Sequence edits in a nanobody designed against a putative enzyme related to lactoylglutathione lyase

The target was a putative enzyme related to lactoylglutathione lyase, with the sequence: MTSFASVRIVTDDVDRLTAFYEHVTGLTASRPVPVFAELRTTAGTLAISSSRLTDQLYGAEVVRAADNHTVFLEFLVPDVDAEFDRLRDLEFVQEPTTMPWGNRSIVLRDPDGNLVNLFTPVTTEAALRVGLGD

The starting nanobody, numbered sequentially rather than by an antibody scheme, was: EVQLVESGGGLVQAGGSLRLSCAASGFTVSNFDMGWYRQAPGKQRVVVASIFSDGDTWYPDSVKGRFTISRDNAKNTVYLQMNSLKPEDTAVYYCAKPTVGPNSVDLHWGQGTQVTVSS

Folding the sequences together gives this model.
Amino acid sequence: MTSFASVRIVTDDVDRLTAFYEHVTGLTASRPVPVFAELRTTAGTLAISSSRLTDQLYGAEVVRAADNHTVFLEFLVPDVDAEFDRLRDLEFVQEPTTMPWGNRSIVLRDPDGNLVNLFTPVTTEAALRVGLGD
Amino acid sequence: EVQLVESGGGLVQAGGSLRLSCAASGFTVSNFDMGWYRQAPGKQRVVVASIFSDGDTWYPDSVKGRFTISRDNAKNTVYLQMNSLKPEDTAVYYCAKPTVGPNSVDLHWGQGTQVTVSS
């Protein structure tokens, strides 16, 4: 059975990126070695790895840190307006907005420029799309 | 058989210094990334210094500038020089040999050495 297990971000600064995602998600990362951290959720894992590790494993030309402009990392949160209030020290690409597809959303960039979307479904149809029912 | 034996811990006053040693057997330390970890009472083990196989080093901000990891390849030994010690540095210190894959880490630990920093 195929399942979606994780997304791995490669970075030149694991400390900085891990701190950002801990702050934004409220989760505590595991950091077993300096080159690798993980934030685990019930739906999958965000892994944060040093470019040093990727270079050792795959060679130096496979991945370039801080060069992703095409991917959103999306986090389902219970109350995105509460998250906006908690995170007001950050700069936002989009402040709380109810999108036409029924998600209330905030958008920001992590320190490497990756796009991050925190959202709460606010219509029945949107909730069903992410497995929230009834 | 991989074995790591830490030594050099003890009681020291705040502002003081200690040097920890990690004698390794069963592998050549210069071929691997090596690390020092600590576990304060009631806390999880956390990495406080790493030396990569190429000789580069890494430190968390909490100890950067105060702790220095090094190795002596002829003695197959890794060191942690700890300067400007603070009471919050009190912990059991462990040497570790990590094995890192893309999605997993497995660590070999030493027995640990106690460091106690009094005010």

All structures and outcomes reflect a computational view of the interface, not laboratory measurements.

In trial 1, editing binder tryptophan 58 to valine, in CDR2, was predicted to be detrimental to binding relative to the starting design. Neither version could be placed reliably on the target, so no contact explained the difference. The starting design remained the parent sequence, the one on which the next edit was made.

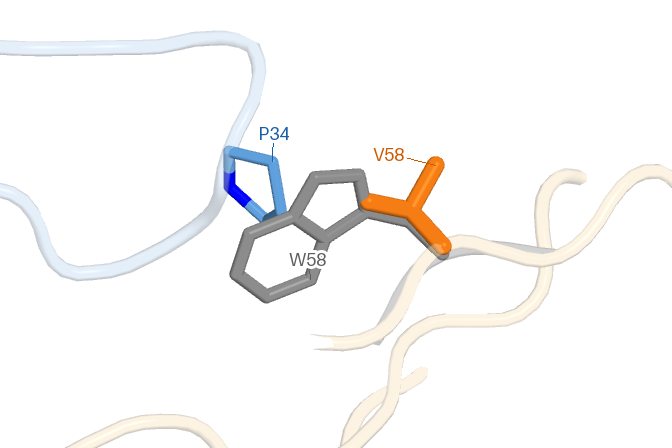
Tryptophan 58 to valine is shown near target Pro34, with the old binder laid onto the new pose, the old side chain in gray, the new one in orange and the target in blue. Here and below, any dashes link polar atoms that lie close in one sampled model; a bond that most other predictions lack is treated as absent in the text.

For trial 2, phenylalanine 52 to serine in CDR2, the predicted binding outlook was negative. The edit exchanged an aromatic ring for a small polar group, but the binder's placement was uncertain both before and after, leaving the cause unresolved. Phe52 was retained.

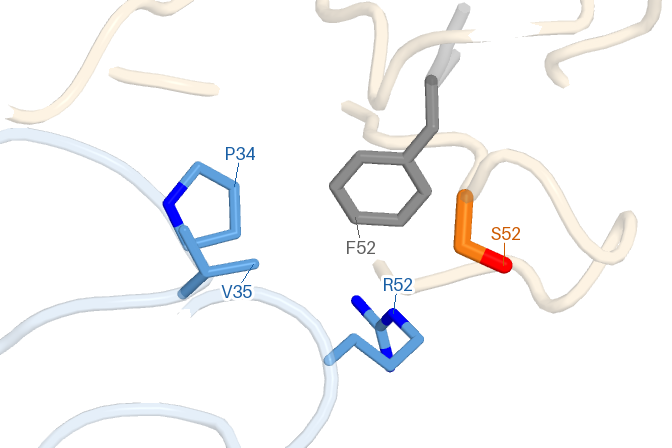
Phenylalanine 52 to serine is shown with target Pro34, Val35 and Arg52.

With serine 50 changed to tyrosine in trial 3, the complex was predicted to be far more stable. The binder now adopted a well-defined pose, in which Tyr50 of CDR2 lay against target Val33 and Pro34. These nonpolar loop residues offer a surface that an aromatic ring can cover and a serine cannot, which probably helped to anchor the binder. The variant became the parent sequence.

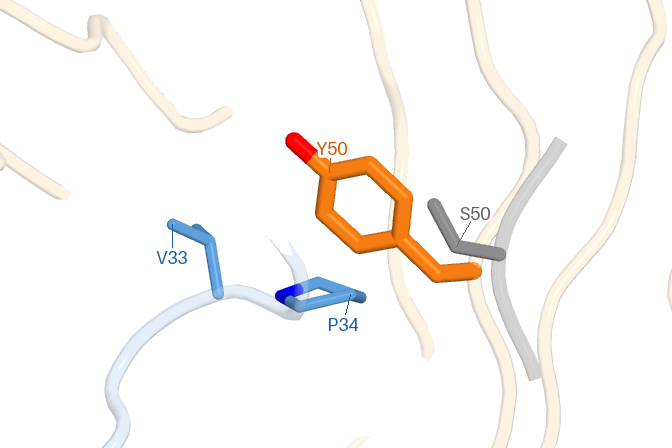
Serine 50 to tyrosine is shown with target Val33 and Pro34.

In trial 4, tyrosine 50 to isoleucine was expected to be strongly detrimental to binding relative to the parent sequence. Where the tyrosine had rested on target Val33 and Pro34, the isoleucine variant had no dependable placement at all. Hydrophobicity alone therefore seemed insufficient, perhaps because a shorter, branched side chain lacks the reach and flat face of a ring. The edit was discarded.

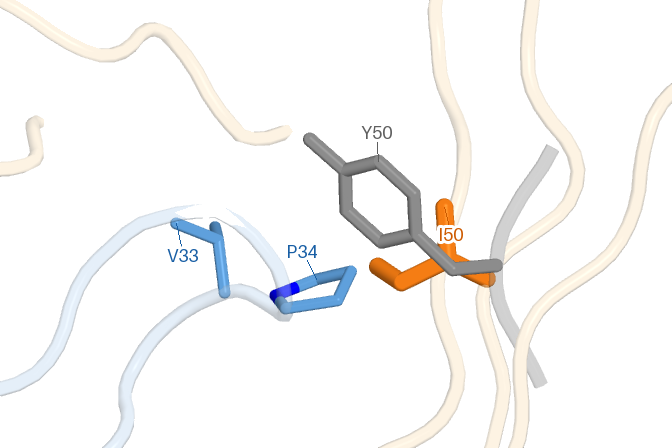
Tyrosine 50 to isoleucine is shown with target Val33 and Pro34.

Trial 5 changed tryptophan 58 to leucine, and the computed outlook for binding was unfavorable. Leucine kept the contact that tryptophan had made with target Pro34, and binder Leu107 gained one with target Pro32. The contacts thus did not account for the decline, although leucine may have covered the proline less fully than the broad indole ring. Trp58 stayed.

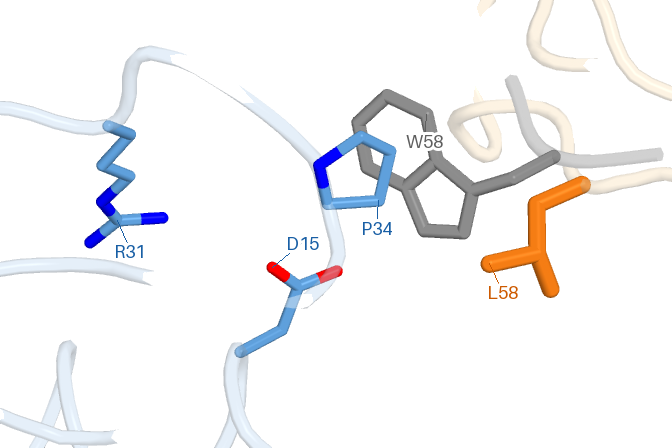
Tryptophan 58 to leucine is shown with target Asp15, Arg31 and Pro34.

When trial 6 changed proline 98 to tyrosine, in CDR3, the modelled complex became much less stable. Pro98 had sat against target Val33, whereas the variant could not be positioned with confidence. Proline restricts the backbone, so its removal may have altered the shape of CDR3, or the tyrosine may have been too large for the space. The parent sequence was unchanged.

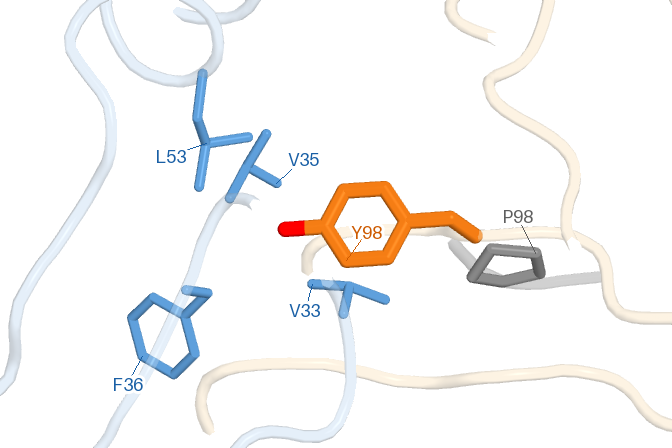
Proline 98 to tyrosine is shown with target Val33, Val35, Phe36 and Leu53.

In trial 7, tyrosine 50 to phenylalanine was predicted to weaken binding relative to the parent sequence. Both rings contacted target Val33 and Pro34, consistent with an aromatic side chain being enough to hold the pose. The tyrosine hydroxyl appeared to add something, but no hydrogen bond from it to the target was identified, and its advantage remained unexplained. Tyr50 was kept.

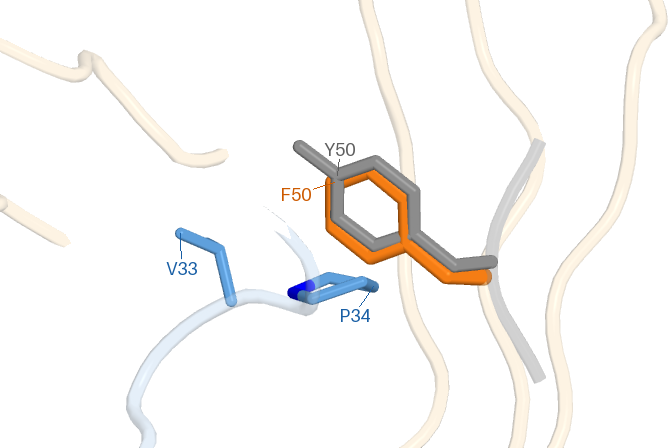
Tyrosine 50 to phenylalanine is shown with target Val33 and Pro34.

Trial 8 combined glycine 101 to histidine with proline 102 to leucine, both in CDR3, and the predicted binding outlook was positive. His101, like the glycine, only grazed target Leu53 and Leu57. Leu102 preserved the proline's backbone hydrogen bond to target Arg8 and its contact with Leu57, and added packing against Arg8 and Tyr58. Elsewhere, binder Trp58 gained a hydrogen bond to target Asp15. Leucine plausibly suited the site by reaching further across the hydrophobic helical residues Leu57 and Tyr58, but neither edit was tested alone, so neither could be given the credit. Both were carried into the parent sequence.

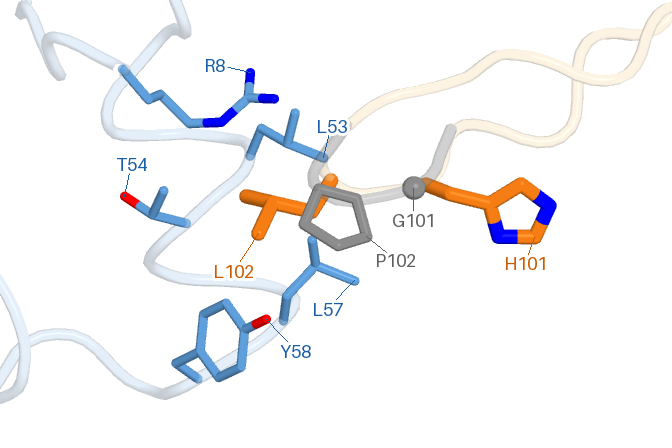
Glycine 101 to histidine and proline 102 to leucine are shown with target Arg8, Leu53, Thr54, Leu57 and Tyr58.

With aspartate 56 changed to tryptophan in trial 9, the complex was expected to be less stable. Asp56, in CDR2, had formed a salt bridge with Arg52 on a target helix, while the tryptophan made no consistent contact with the target. The likely cost was the loss of a charge pair with no new packing to compensate. The edit was not kept.

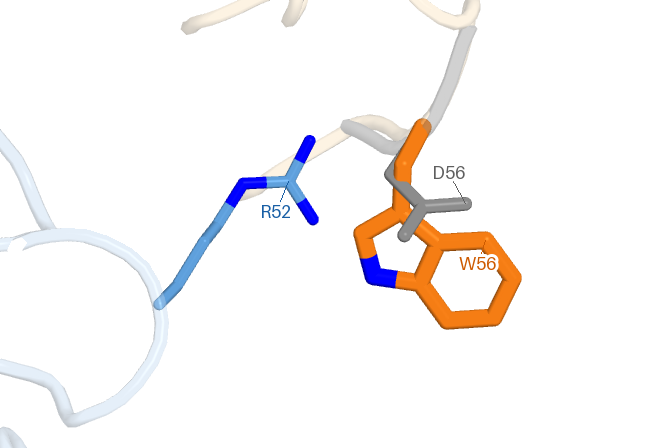
Aspartate 56 to tryptophan is shown with target Arg52.

In trial 10, asparagine 103 to glutamine, in CDR3, was predicted to be roughly neutral for binding. Both amides made only marginal contact with target Arg8, Phe36 and Glu38, so lengthening the side chain by one methylene apparently did little to engage these strand residues. The parent sequence retained Asn103.

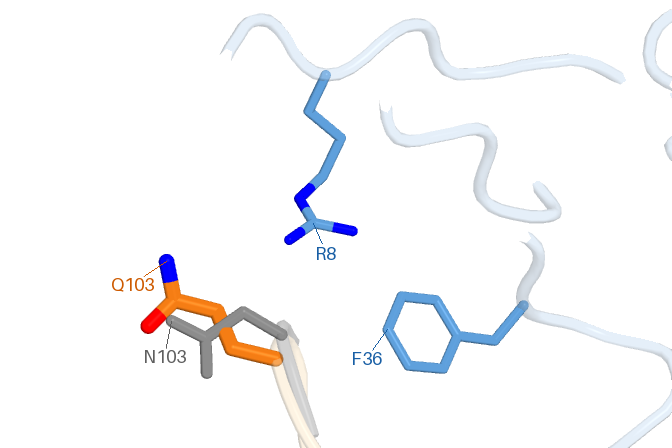
Asparagine 103 to glutamine is shown with target Arg8 and Phe36.

Trial 11 paired histidine 101 to methionine with valine 105 to leucine, and the computed binding outlook was strongly negative. In the parent sequence, His101 had only brushed target Leu53 and Leu57, whereas Val105 had nestled against target Pro32 and Val33. With both CDR3 edits, the binder no longer had a reliable pose. The longer leucine might have disturbed a close fit against the target loop, but an effect of the methionine could not be excluded. Both edits were dropped.

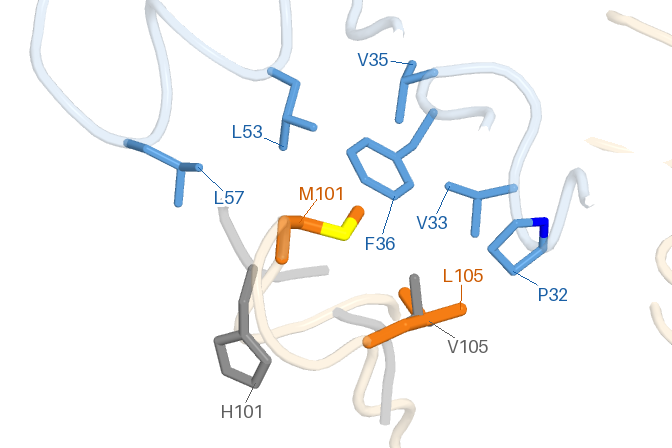
Histidine 101 to methionine and valine 105 to leucine are shown with target Pro32, Val33, Val35, Phe36, Leu53 and Leu57.

When trial 12 changed tyrosine 50 to arginine, the complex was predicted to be far less stable. The defined pose, with Tyr50 against target Val33 and Pro34, gave way to an uncertain one. Arginine has ample length, but a flexible, charged side chain was presumably a poor partner for this nonpolar patch. Tyr50 was again retained.

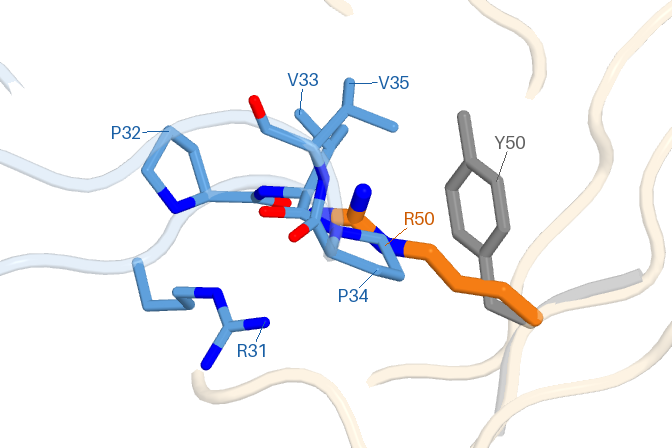
Tyrosine 50 to arginine is shown with target Arg31, Pro32, Val33, Pro34 and Val35, with the variant laid onto the earlier design's pose.

In trial 13, leucine 107 to tyrosine, in CDR3, was predicted to benefit binding relative to the parent sequence. Leu107 had made no persistent target contact in that design, whereas Tyr107 formed a hydrogen bond to the backbone of target Pro32. Tyrosine carries a hydroxyl at the end of a rigid ring and can donate to a backbone carbonyl, which a leucine side chain cannot do. Binder Val100 also gained contact with target Phe36, while binder Pro98 lost its contact with target Val33, so some resettling of CDR3 may have contributed. Tyr107 joined the parent sequence.

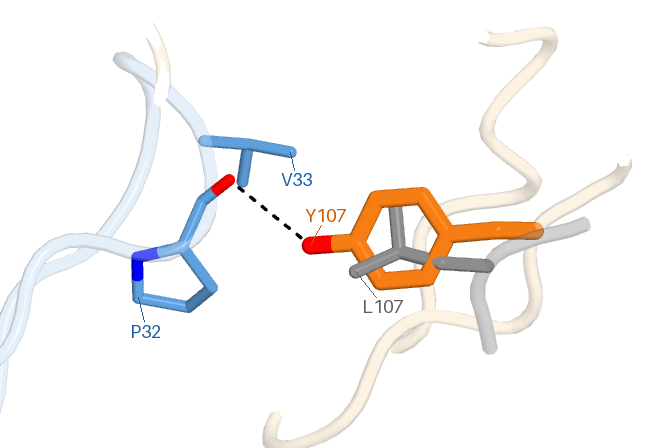
Leucine 107 to tyrosine is shown with target Pro32 and Val33.

For trial 14, tryptophan 58 to methionine together with tyrosine 107 to lysine, the modelled outlook for binding was very unfavorable. Trp58 had hydrogen-bonded to target Asp15 and lain against Arg31 and Pro34, and Tyr107 had bonded to the backbone of target Pro32. The variant could not be placed reliably. Removing two aromatic hydrogen-bonding residues probably loosened the hold on the target loop, although their shares in the loss could not be separated here. Neither edit was adopted.

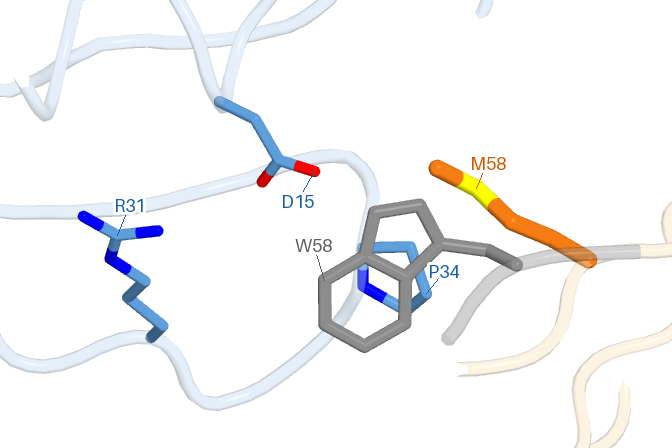
Tryptophan 58 to methionine is shown with target Asp15, Arg31 and Pro34.

With tryptophan 58 changed to leucine in trial 15, now in the updated parent sequence, the complex was expected to be much less stable. Trp58 had engaged target Asp15, Arg31 and Pro34, and without it the binder's position became uncertain. The same edit had cost less in trial 5, when the tryptophan contacted only Pro34. The interface had apparently come to depend more on the indole, whose broad face and hydrogen-bond donor leucine lacks. The edit was rejected.

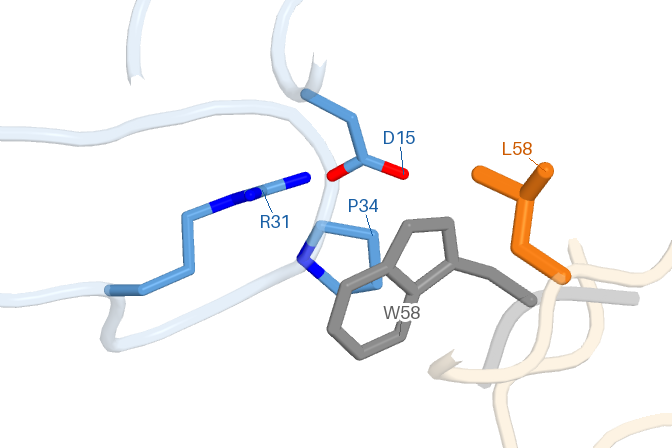
Tryptophan 58 to leucine is shown with target Asp15, Arg31 and Pro34.

The best design overall came from trial 13 and carried serine 50 to tyrosine, glycine 101 to histidine, proline 102 to leucine and leucine 107 to tyrosine. It had a confidently modelled interface and was predicted to bind far better than the starting design.

Its sequence was: EVQLVESGGGLVQAGGSLRLSCAASGFTVSNFDMGWYRQAPGKQRVVVAYIFSDGDTWYPDSVKGRFTISRDNAKNTVYLQMNSLKPEDTAVYYCAKPTVHLNSVDYHWGQGTQVTVSS

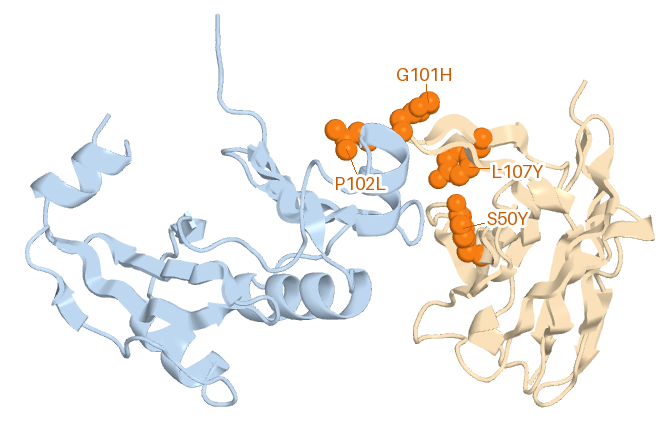
The final complex is shown with the target in pale blue, the binder in pale orange and the side chains that differ from the start as orange spheres.

Taken together, the predictions favored a binder that surrounded the target loop from Arg31 to Val35 with aromatic side chains. Binder position 50 appeared to need a ring against target Val33 and Pro34, with tyrosine preferred to phenylalanine. Position 58 favored tryptophan, which combined packing against target Arg31 and Pro34 with a hydrogen bond to Asp15. Binder Phe52 covered target Pro34, Val35 and Arg52, while binder Tyr107 and the unedited framework residue Tyr37 both hydrogen-bonded to the backbone of target Pro32.

Around this core, the favored design paired the acidic binder residues Asp54 and Asp56 with target Arg52 and used aliphatic CDR3 residues on the neighboring hydrophobic surface. Binder Val100 met target Val33, Phe36 and Leu53, and binder Val105 met target Pro32, Val33 and Phe36. Binder Leu102, introduced together with His101, reached target Arg8, Leu57 and Tyr58, and position 103 tolerated either amide. The predictions argued against serine, isoleucine or arginine at binder position 50, smaller nonaromatic residues at 52 and 58, tryptophan in place of the charge at 56, tyrosine in place of Pro98, and the pairings of Met101 with Leu105 and of Met58 with Lys107.